Designing a nanobody against a bacterial response regulator

The target, a bacterial response regulator: MPGAFRILLIEDEPVIRELVRSMLSDDQVTVETAATGTEGLKLARTQSWDLILLDVVLPQLDGISICRLLKADASTKAIPLHMLTAKARKADVDVALKAGADGYIHKPFRGSELMELVQRLRAAPRP

The starting binder, a nanobody: DVQLVESGGGLVQPGGSLRLSCAASESDIRFYSMAWYRQGPGEQRELVAVIYANGDTDYADSVKGRFTISRDNAKNMVYLLMSNLRPEDTAVYYCNRVFGDPWGQGTQVTVSS

Backbone model:
Amino acid sequence: MPGAFRILLIEDEPVIRELVRSMLSDDQVTVETAATGTEGLKLARTQSWDLILLDVVLPQLDGISICRLLKADASTKAIPLHMLTAKARKADVDVALKAGADGYIHKPFRGSELMELVQRLRAAPRP
Amino acid sequence: DVQLVESGGGLVQPGGSLRLSCAASESDIRFYSMAWYRQGPGEQRELVAVIYANGDTDYADSVKGRFTISRDNAKNMVYLLMSNLRPEDTAVYYCNRVFGDPWGQGTQVTVSS
């Protein structure tokens, strides 16, 4: 749809993929999903996105490495990228920030947290 | 799960060098970001250096220019070359996947004048 806000969710748990899709999808917001890091990286590079939600723990290629790759690539580095994880050890959050993550959301998360992020990003166009 | 064994620590004088090794078993580390962390007496564990799956690296400001993280995926090994060591580098050093569990026993580095 013209003007739709496109979200890529990279998450290997199917229940979480459907939950986020249910929480966020409407006629102005679409959520596409990838179940593996390699699939997610390919989608991030071959389509246009307004937000990437990226689970840290993924099969095949970990979320931190995906974040680093996307933030090093001129075609994708401007896409807002927020990490999702159940763990919040400070030393590991420091790695996510060094890799270039724009934010970090703890699981379990509420729908309101995700909706607030989306609303904030839609109101403030990327630079 | 990946089992990690750190080695190479010891007692060294200021300005000295050490090379730490991290042997991973059970899993192929090439797909993971690997990091060295350290914990001094009474301190929280802190990031020292990270090496991403693509080979890129980042360092804590306190060690930048003095330490070098590297990996040998064929041997399933991660290394930390420490040079120009200072007393404040004294700590137990740990290797892990970023966000990984469990921790190994670590290897003690002591820099004393």

The site spans helical residues of the target (Ile64 to Leu69, and Lys90 to Ala99), loop residues such as Gln60, Asp62 and Arg89, and Thr85 on a strand. The nanobody meets it with all three CDR loops and part of its framework. Numbering runs sequentially along each chain, without an antibody scheme.

Every structure and every shift in binding here is a computed prediction, not a measurement. Each mutant is made from the baseline, the best design so far, and compared with it. All changes are in the binder.

1. What happens when we change serine 33 to aspartate, in CDR1? Result: The mutant ranks far lower and is dropped. Ser33 hydrogen-bonds to the target's Asp62 and Ser65 and rests against Ile64. The mutant cannot be placed reliably, but a carboxylate here would plausibly be repelled by Asp62 and sit poorly beside the nonpolar Ile64.

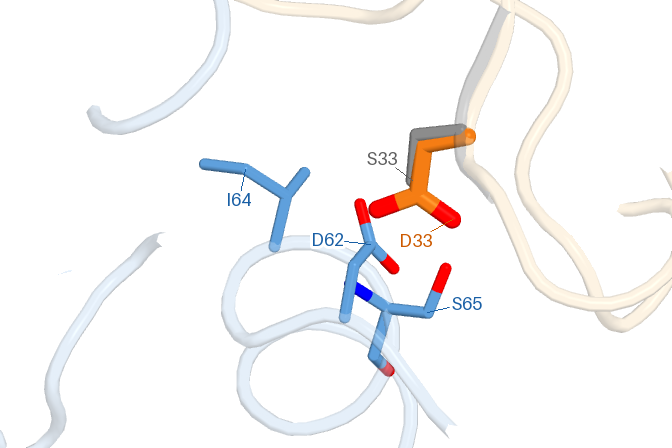
Serine 33 to aspartate, laid onto the earlier pose near target Asp62, Ile64 and Ser65, with the old side chain gray, the new one orange and target residues blue. Throughout, dashed lines are the polar contacts of just the one model drawn; some don't hold up in repeat predictions, and the text doesn't count them.

2. What about arginine 30 to lysine together with serine 33 to alanine? Result: The pair is predicted to improve binding, and both enter the baseline. Position 30 has no lasting contact with the target as either residue. Ala33 gives up the serine's side-chain hydrogen bonds but keeps its backbone bond to Asp62 and its packing on Ile64. A methyl group may suit that isoleucine, though neither change is tested alone.

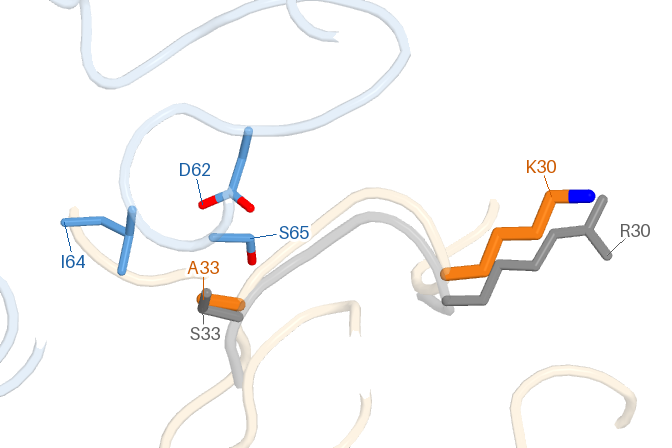
Serine 33 to alanine, made with arginine 30 to lysine, shown with target Asp62, Ile64 and Ser65.

3. Staying in CDR1, how does phenylalanine 31 to glycine fare? Result: Predicted affinity is higher, and Gly31 is carried forward. The ring's contact with the target's Gln60 disappears, while the backbone-to-backbone hydrogen bond with Asp62 stays. A lost contact does not itself explain a gain; perhaps glycine lets the loop settle more comfortably.

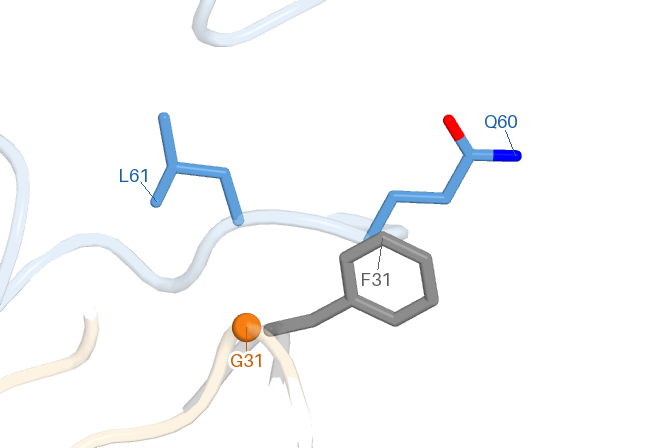
Phenylalanine 31 to glycine, beside target Gln60 and Leu61.

4. Suppose we now change glycine 31 to arginine? Result: This mutant is less likely to bind, by the model, so glycine stays. Arg31 restores packing on the target's Gln60 and keeps the backbone bond to Asp62. As with phenylalanine, touching Gln60 apparently does not repay the cost of a side chain here.

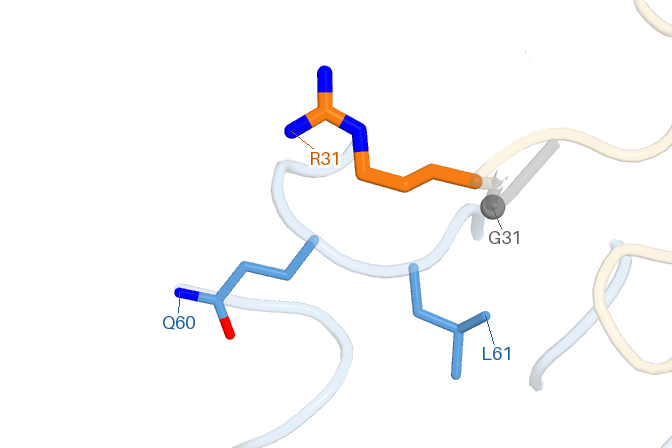
Glycine 31 to arginine, beside target Gln60 and Leu61.

5. In CDR2, what does aspartate 58 to lysine do? Result: It is expected to reduce affinity sharply, and is discarded. Asp58 forms a salt bridge with the target's Arg68 and lies against Lys98. No dependable pose emerges for the mutant, but the likely trouble is a positive charge placed between two others.

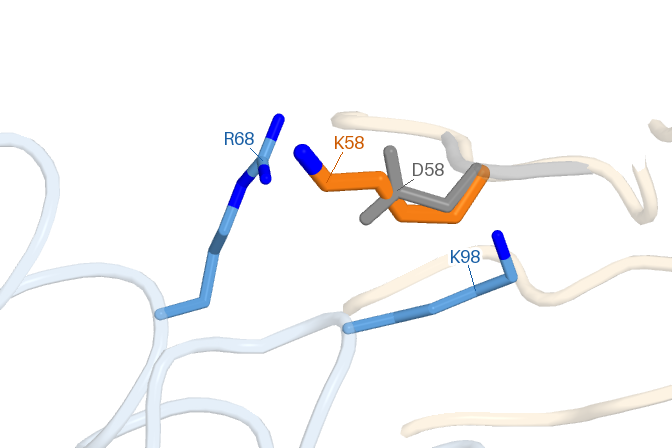
Aspartate 58 to lysine, overlaid on the earlier pose with target Arg68 and Lys98.

6. How does the model respond to glycine 31 to glutamate? Result: It ranks far lower, leaving the baseline as it is. Glu31 keeps the backbone bond to the target's Asp62, packs against Gln60 and even hydrogen-bonds to the Gln60 backbone. These additions do not account for the drop. Bringing another acid near Asp62 may compound the cost of replacing glycine.

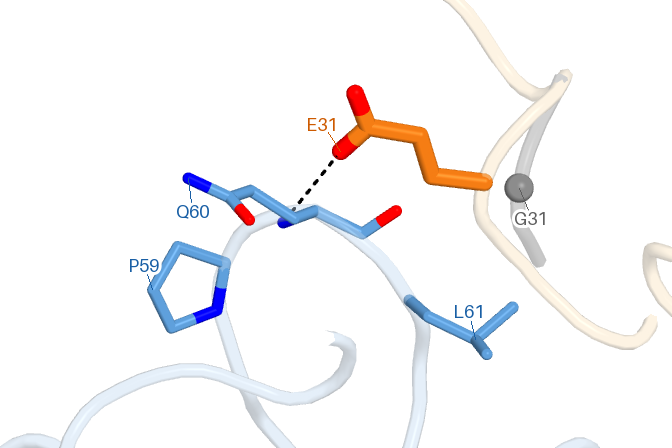
Glycine 31 to glutamate, with target Pro59, Gln60 and Leu61.

7. What follows from tyrosine 52 to phenylalanine, in CDR2? Result: The change is predicted to impair binding and is not kept. Both rings lie against the target's Ile64, Arg68 and Ala99, and the binder's Asp58 gains a salt bridge with the target's Lys98. The hydroxyl seems to matter, perhaps because it suits the polar surroundings of Arg68, but the contacts show no clear reason.

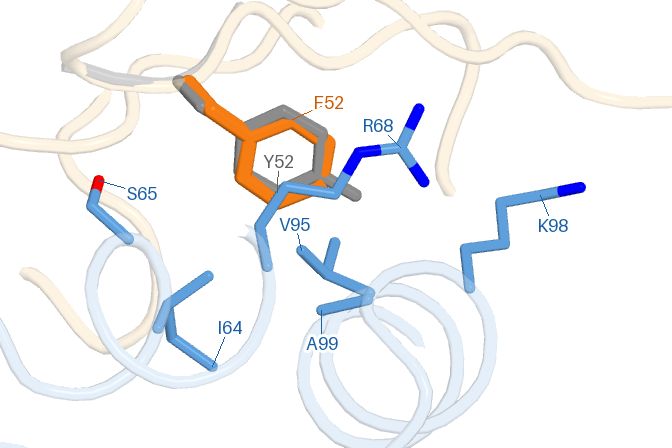
Tyrosine 52 to phenylalanine, among target Ile64, Ser65, Arg68, Val95, Lys98 and Ala99.

8. And tyrosine 32 to threonine, back in CDR1? Result: Predicted affinity is about the same, and the baseline keeps tyrosine. Tyr32 leans on the target's Asp62, whereas the shorter Thr32 only grazes Asp62 and Ser65. The ring's packing seems to contribute little in this design.

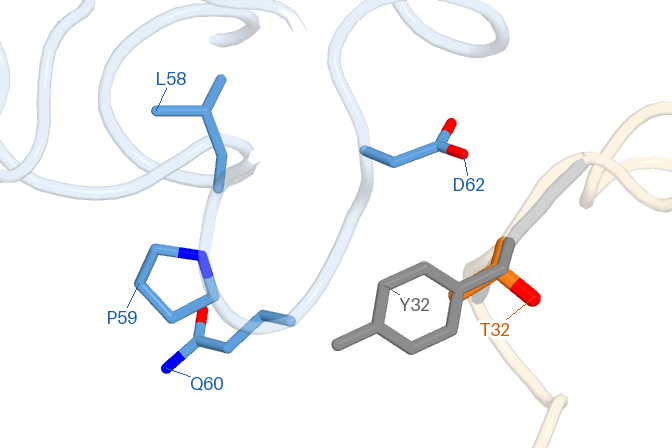
Tyrosine 32 to threonine, near target Leu58, Pro59, Gln60 and Asp62.

9. Where does tyrosine 52 to arginine take us? Result: By the model, the mutant is much less likely to bind, so Tyr52 remains. Its position on the target is too uncertain to give contacts. Arginine removes the ring that covers Ile64 and Ala99, and probably sets a positive charge against the target's Arg68.

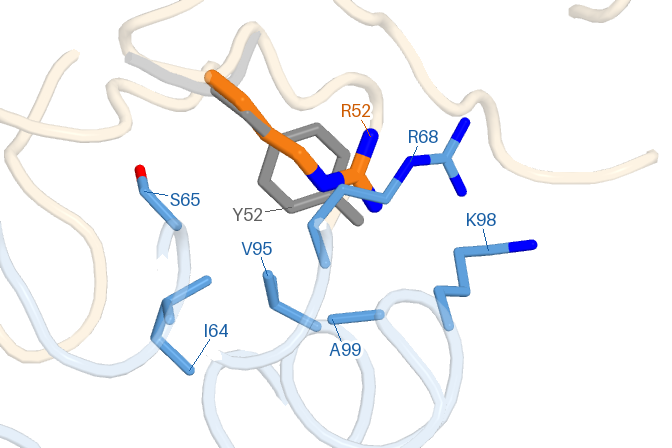
Tyrosine 52 to arginine, laid onto the earlier pose among target Ile64, Ser65, Arg68, Val95, Lys98 and Ala99.

10. What if we combine glycine 31 to alanine with glycine 100 to leucine, in CDR3? Result: The mutant ranks lower, and both glycines stay. Ala31 preserves the backbone bond to the target's Asp62. Leu100 merely brushes Arg89, where Gly100 makes a backbone hydrogen bond, and the binder's Tyr37 and Val98 stop packing against the target's Asp92. This suggests a disturbed CDR3, although either change could contribute.

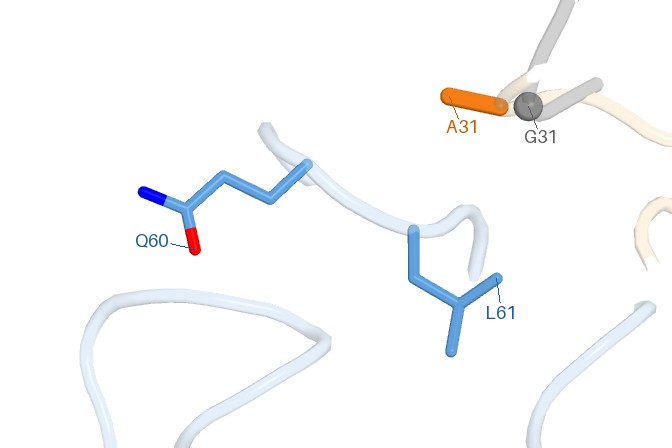
Glycine 31 to alanine, one change of the pair, beside target Gln60 and Leu61.

11. How do alanine 33 to proline and tyrosine 52 to leucine fare together? Result: Predicted affinity is far lower, and neither is retained. The model finds no trustworthy arrangement for the complex. Proline lacks a backbone NH, so it could break Ala33's bond to the target's Asp62, while leucine cannot reproduce a flat ring against Ile64, Arg68 and Ala99. We cannot separate the two effects.

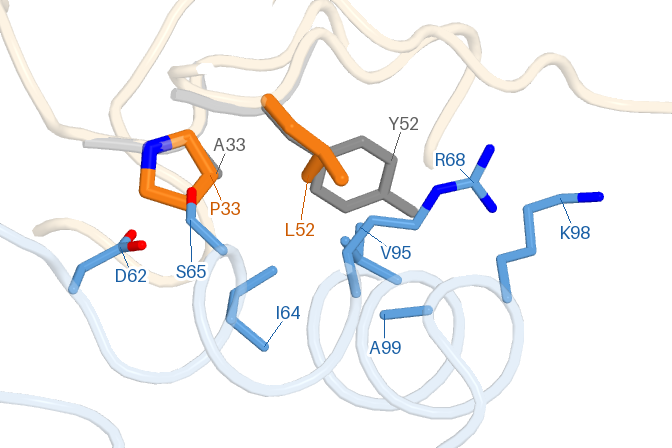
Tyrosine 52 to leucine and alanine 33 to proline, overlaid on the earlier pose with target Asp62, Ile64, Ser65, Arg68, Val95, Lys98 and Ala99.

12. What does tyrosine 52 to isoleucine do on its own? Result: It is predicted to impair binding severely, and is set aside. Ile52 touches the target's Ser65 and Arg68 but no longer Ile64 or Ala99. Other contacts go too: binder Leu47 with target Lys98, Val50 with Val95, and Asn54 with Leu69. Being hydrophobic is evidently not enough; the ring's shape and reach probably help seat this whole face.

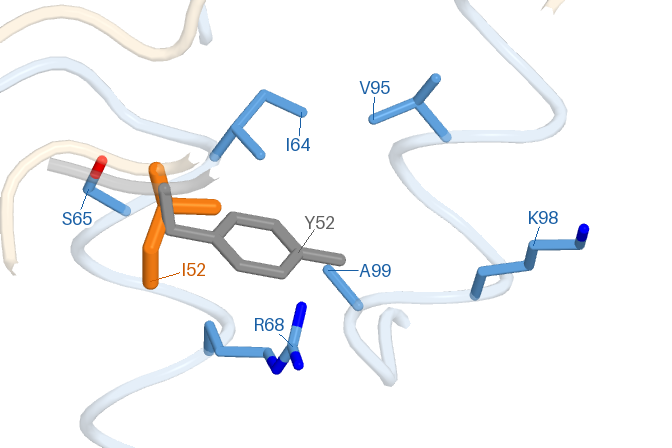
Tyrosine 52 to isoleucine, among target Ile64, Ser65, Arg68, Val95, Lys98 and Ala99.

13. What about glycine 31 to isoleucine plus aspartate 58 to asparagine? Result: The pair ranks far lower and is not adopted. Ile31 adds packing on the target's Gln60 and keeps the backbone bond to Asp62, but the binder's Tyr32 loses its contact with Asp62. Asn58 still lies against Lys98 and hydrogen-bonds to its backbone, yet being neutral it forfeits the Arg68 salt bridge. Bulk at 31 and lost charge at 58 are both plausible causes.

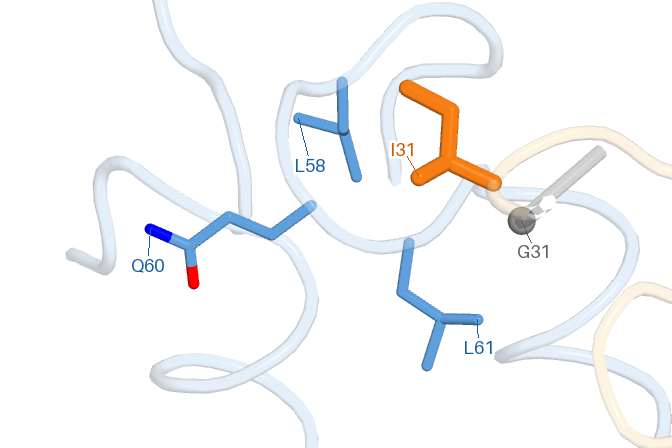
Glycine 31 to isoleucine, one change of the pair, with target Leu58, Gln60 and Leu61.

14. In CDR2, what comes of asparagine 54 to phenylalanine? Result: The change is expected to enhance affinity, and Phe54 joins the baseline. Asn54 touches only the target's Leu69, whereas the ring spreads across Leu61, Ser65 and Leu69. The binder's Tyr52 also gains contact with Ser65. Covering two leucines with a nonpolar ring instead of a small amide is the likely benefit.

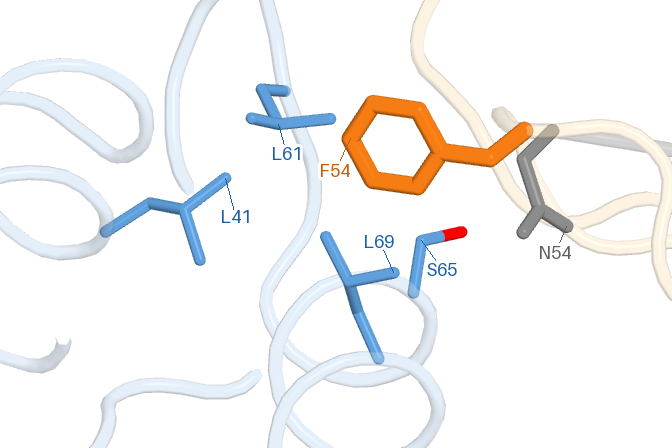
Asparagine 54 to phenylalanine, with target Leu41, Leu61, Ser65 and Leu69.

15. In CDR3, what happens with valine 98 to arginine and phenylalanine 99 to alanine? Result: The mutant is far less likely to bind, by the model, and the baseline stands. Val98 packs against the target's Ile64, Asp92 and Val95, and Phe99 against Val56, Ile64, Thr85 and Asp92. The mutant has no reliable pose. Putting a charge into this largely nonpolar patch and removing the ring could each be costly.

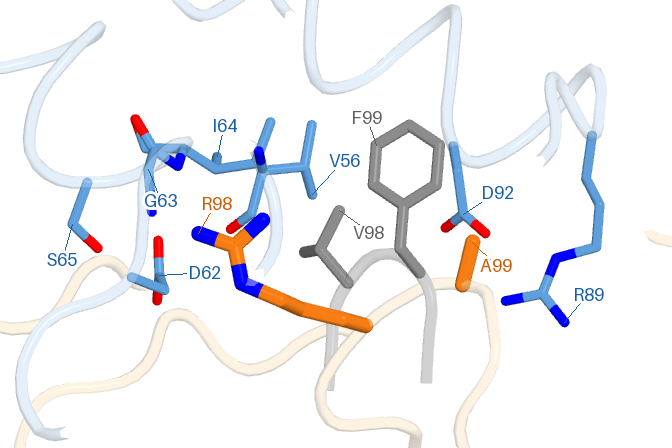
Valine 98 to arginine and phenylalanine 99 to alanine, laid onto the earlier pose with target Val56, Asp62, Gly63, Ile64, Ser65, Arg89 and Asp92.

16. With Phe54 in place, how does glycine 31 to arginine fare? Result: Predicted affinity is again lower, and Gly31 stays. Arg31 packs against the target's Gln60 and keeps the backbone bond to Asp62. However, the binder's Tyr32 loses a hydrogen bond to the Gln60 backbone, and its Asp56 no longer packs against the target's Arg68. A side chain at 31 may nudge the rest of the interface out of place.

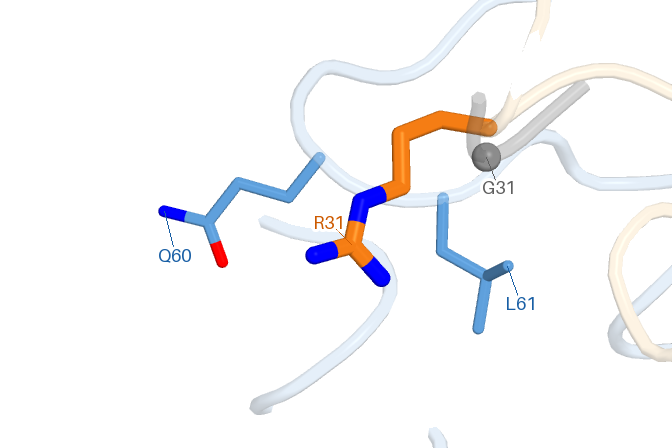
Glycine 31 to arginine in the Phe54 design, beside target Gln60 and Leu61.

The best design overall is mutant 14, which ranks far higher than the start and has a confidently predicted interface. It carries arginine 30 to lysine, phenylalanine 31 to glycine, serine 33 to alanine and asparagine 54 to phenylalanine.

Its sequence: DVQLVESGGGLVQPGGSLRLSCAASESDIKGYAMAWYRQGPGEQRELVAVIYAFGDTDYADSVKGRFTISRDNAKNMVYLLMSNLRPEDTAVYYCNRVFGDPWGQGTQVTVSS

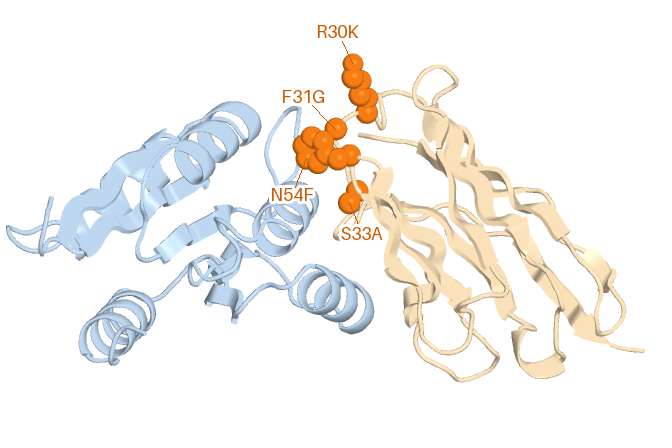
The whole final complex, with the target pale blue, the binder pale orange and the side chains that differ from the start as orange spheres.

So what does this target want from a binder? Around its Asp62, the predictions favor a compact CDR1 that hydrogen-bonds through the backbone, with glycine at binder position 31 and a small, uncharged residue such as alanine at 33. Position 32 accepts threonine about as well as tyrosine.

Along the target helix bearing Ile64, Arg68 and Leu69, they favor aromatic rings in CDR2: tyrosine at 52, and phenylalanine at 54 to cover the leucines. They also favor aspartate at 58, facing Arg68. The binder's Asp56 pairs with that same arginine, though it is never varied.

In CDR3, the predictions support keeping the nonpolar pair Val98 and Phe99 against the target's Ile64 and its neighbors, and probably Gly100, whose backbone bonds to Arg89. The binder's Asp101 and framework Tyr37, Leu47 and Trp103 complete the modelled interface but are untested.

The predictions argue against acids at 31 or 33, positive charge at 52 or 58, loss of the ring at 52, and bulk at 31, even when that bulk adds contacts.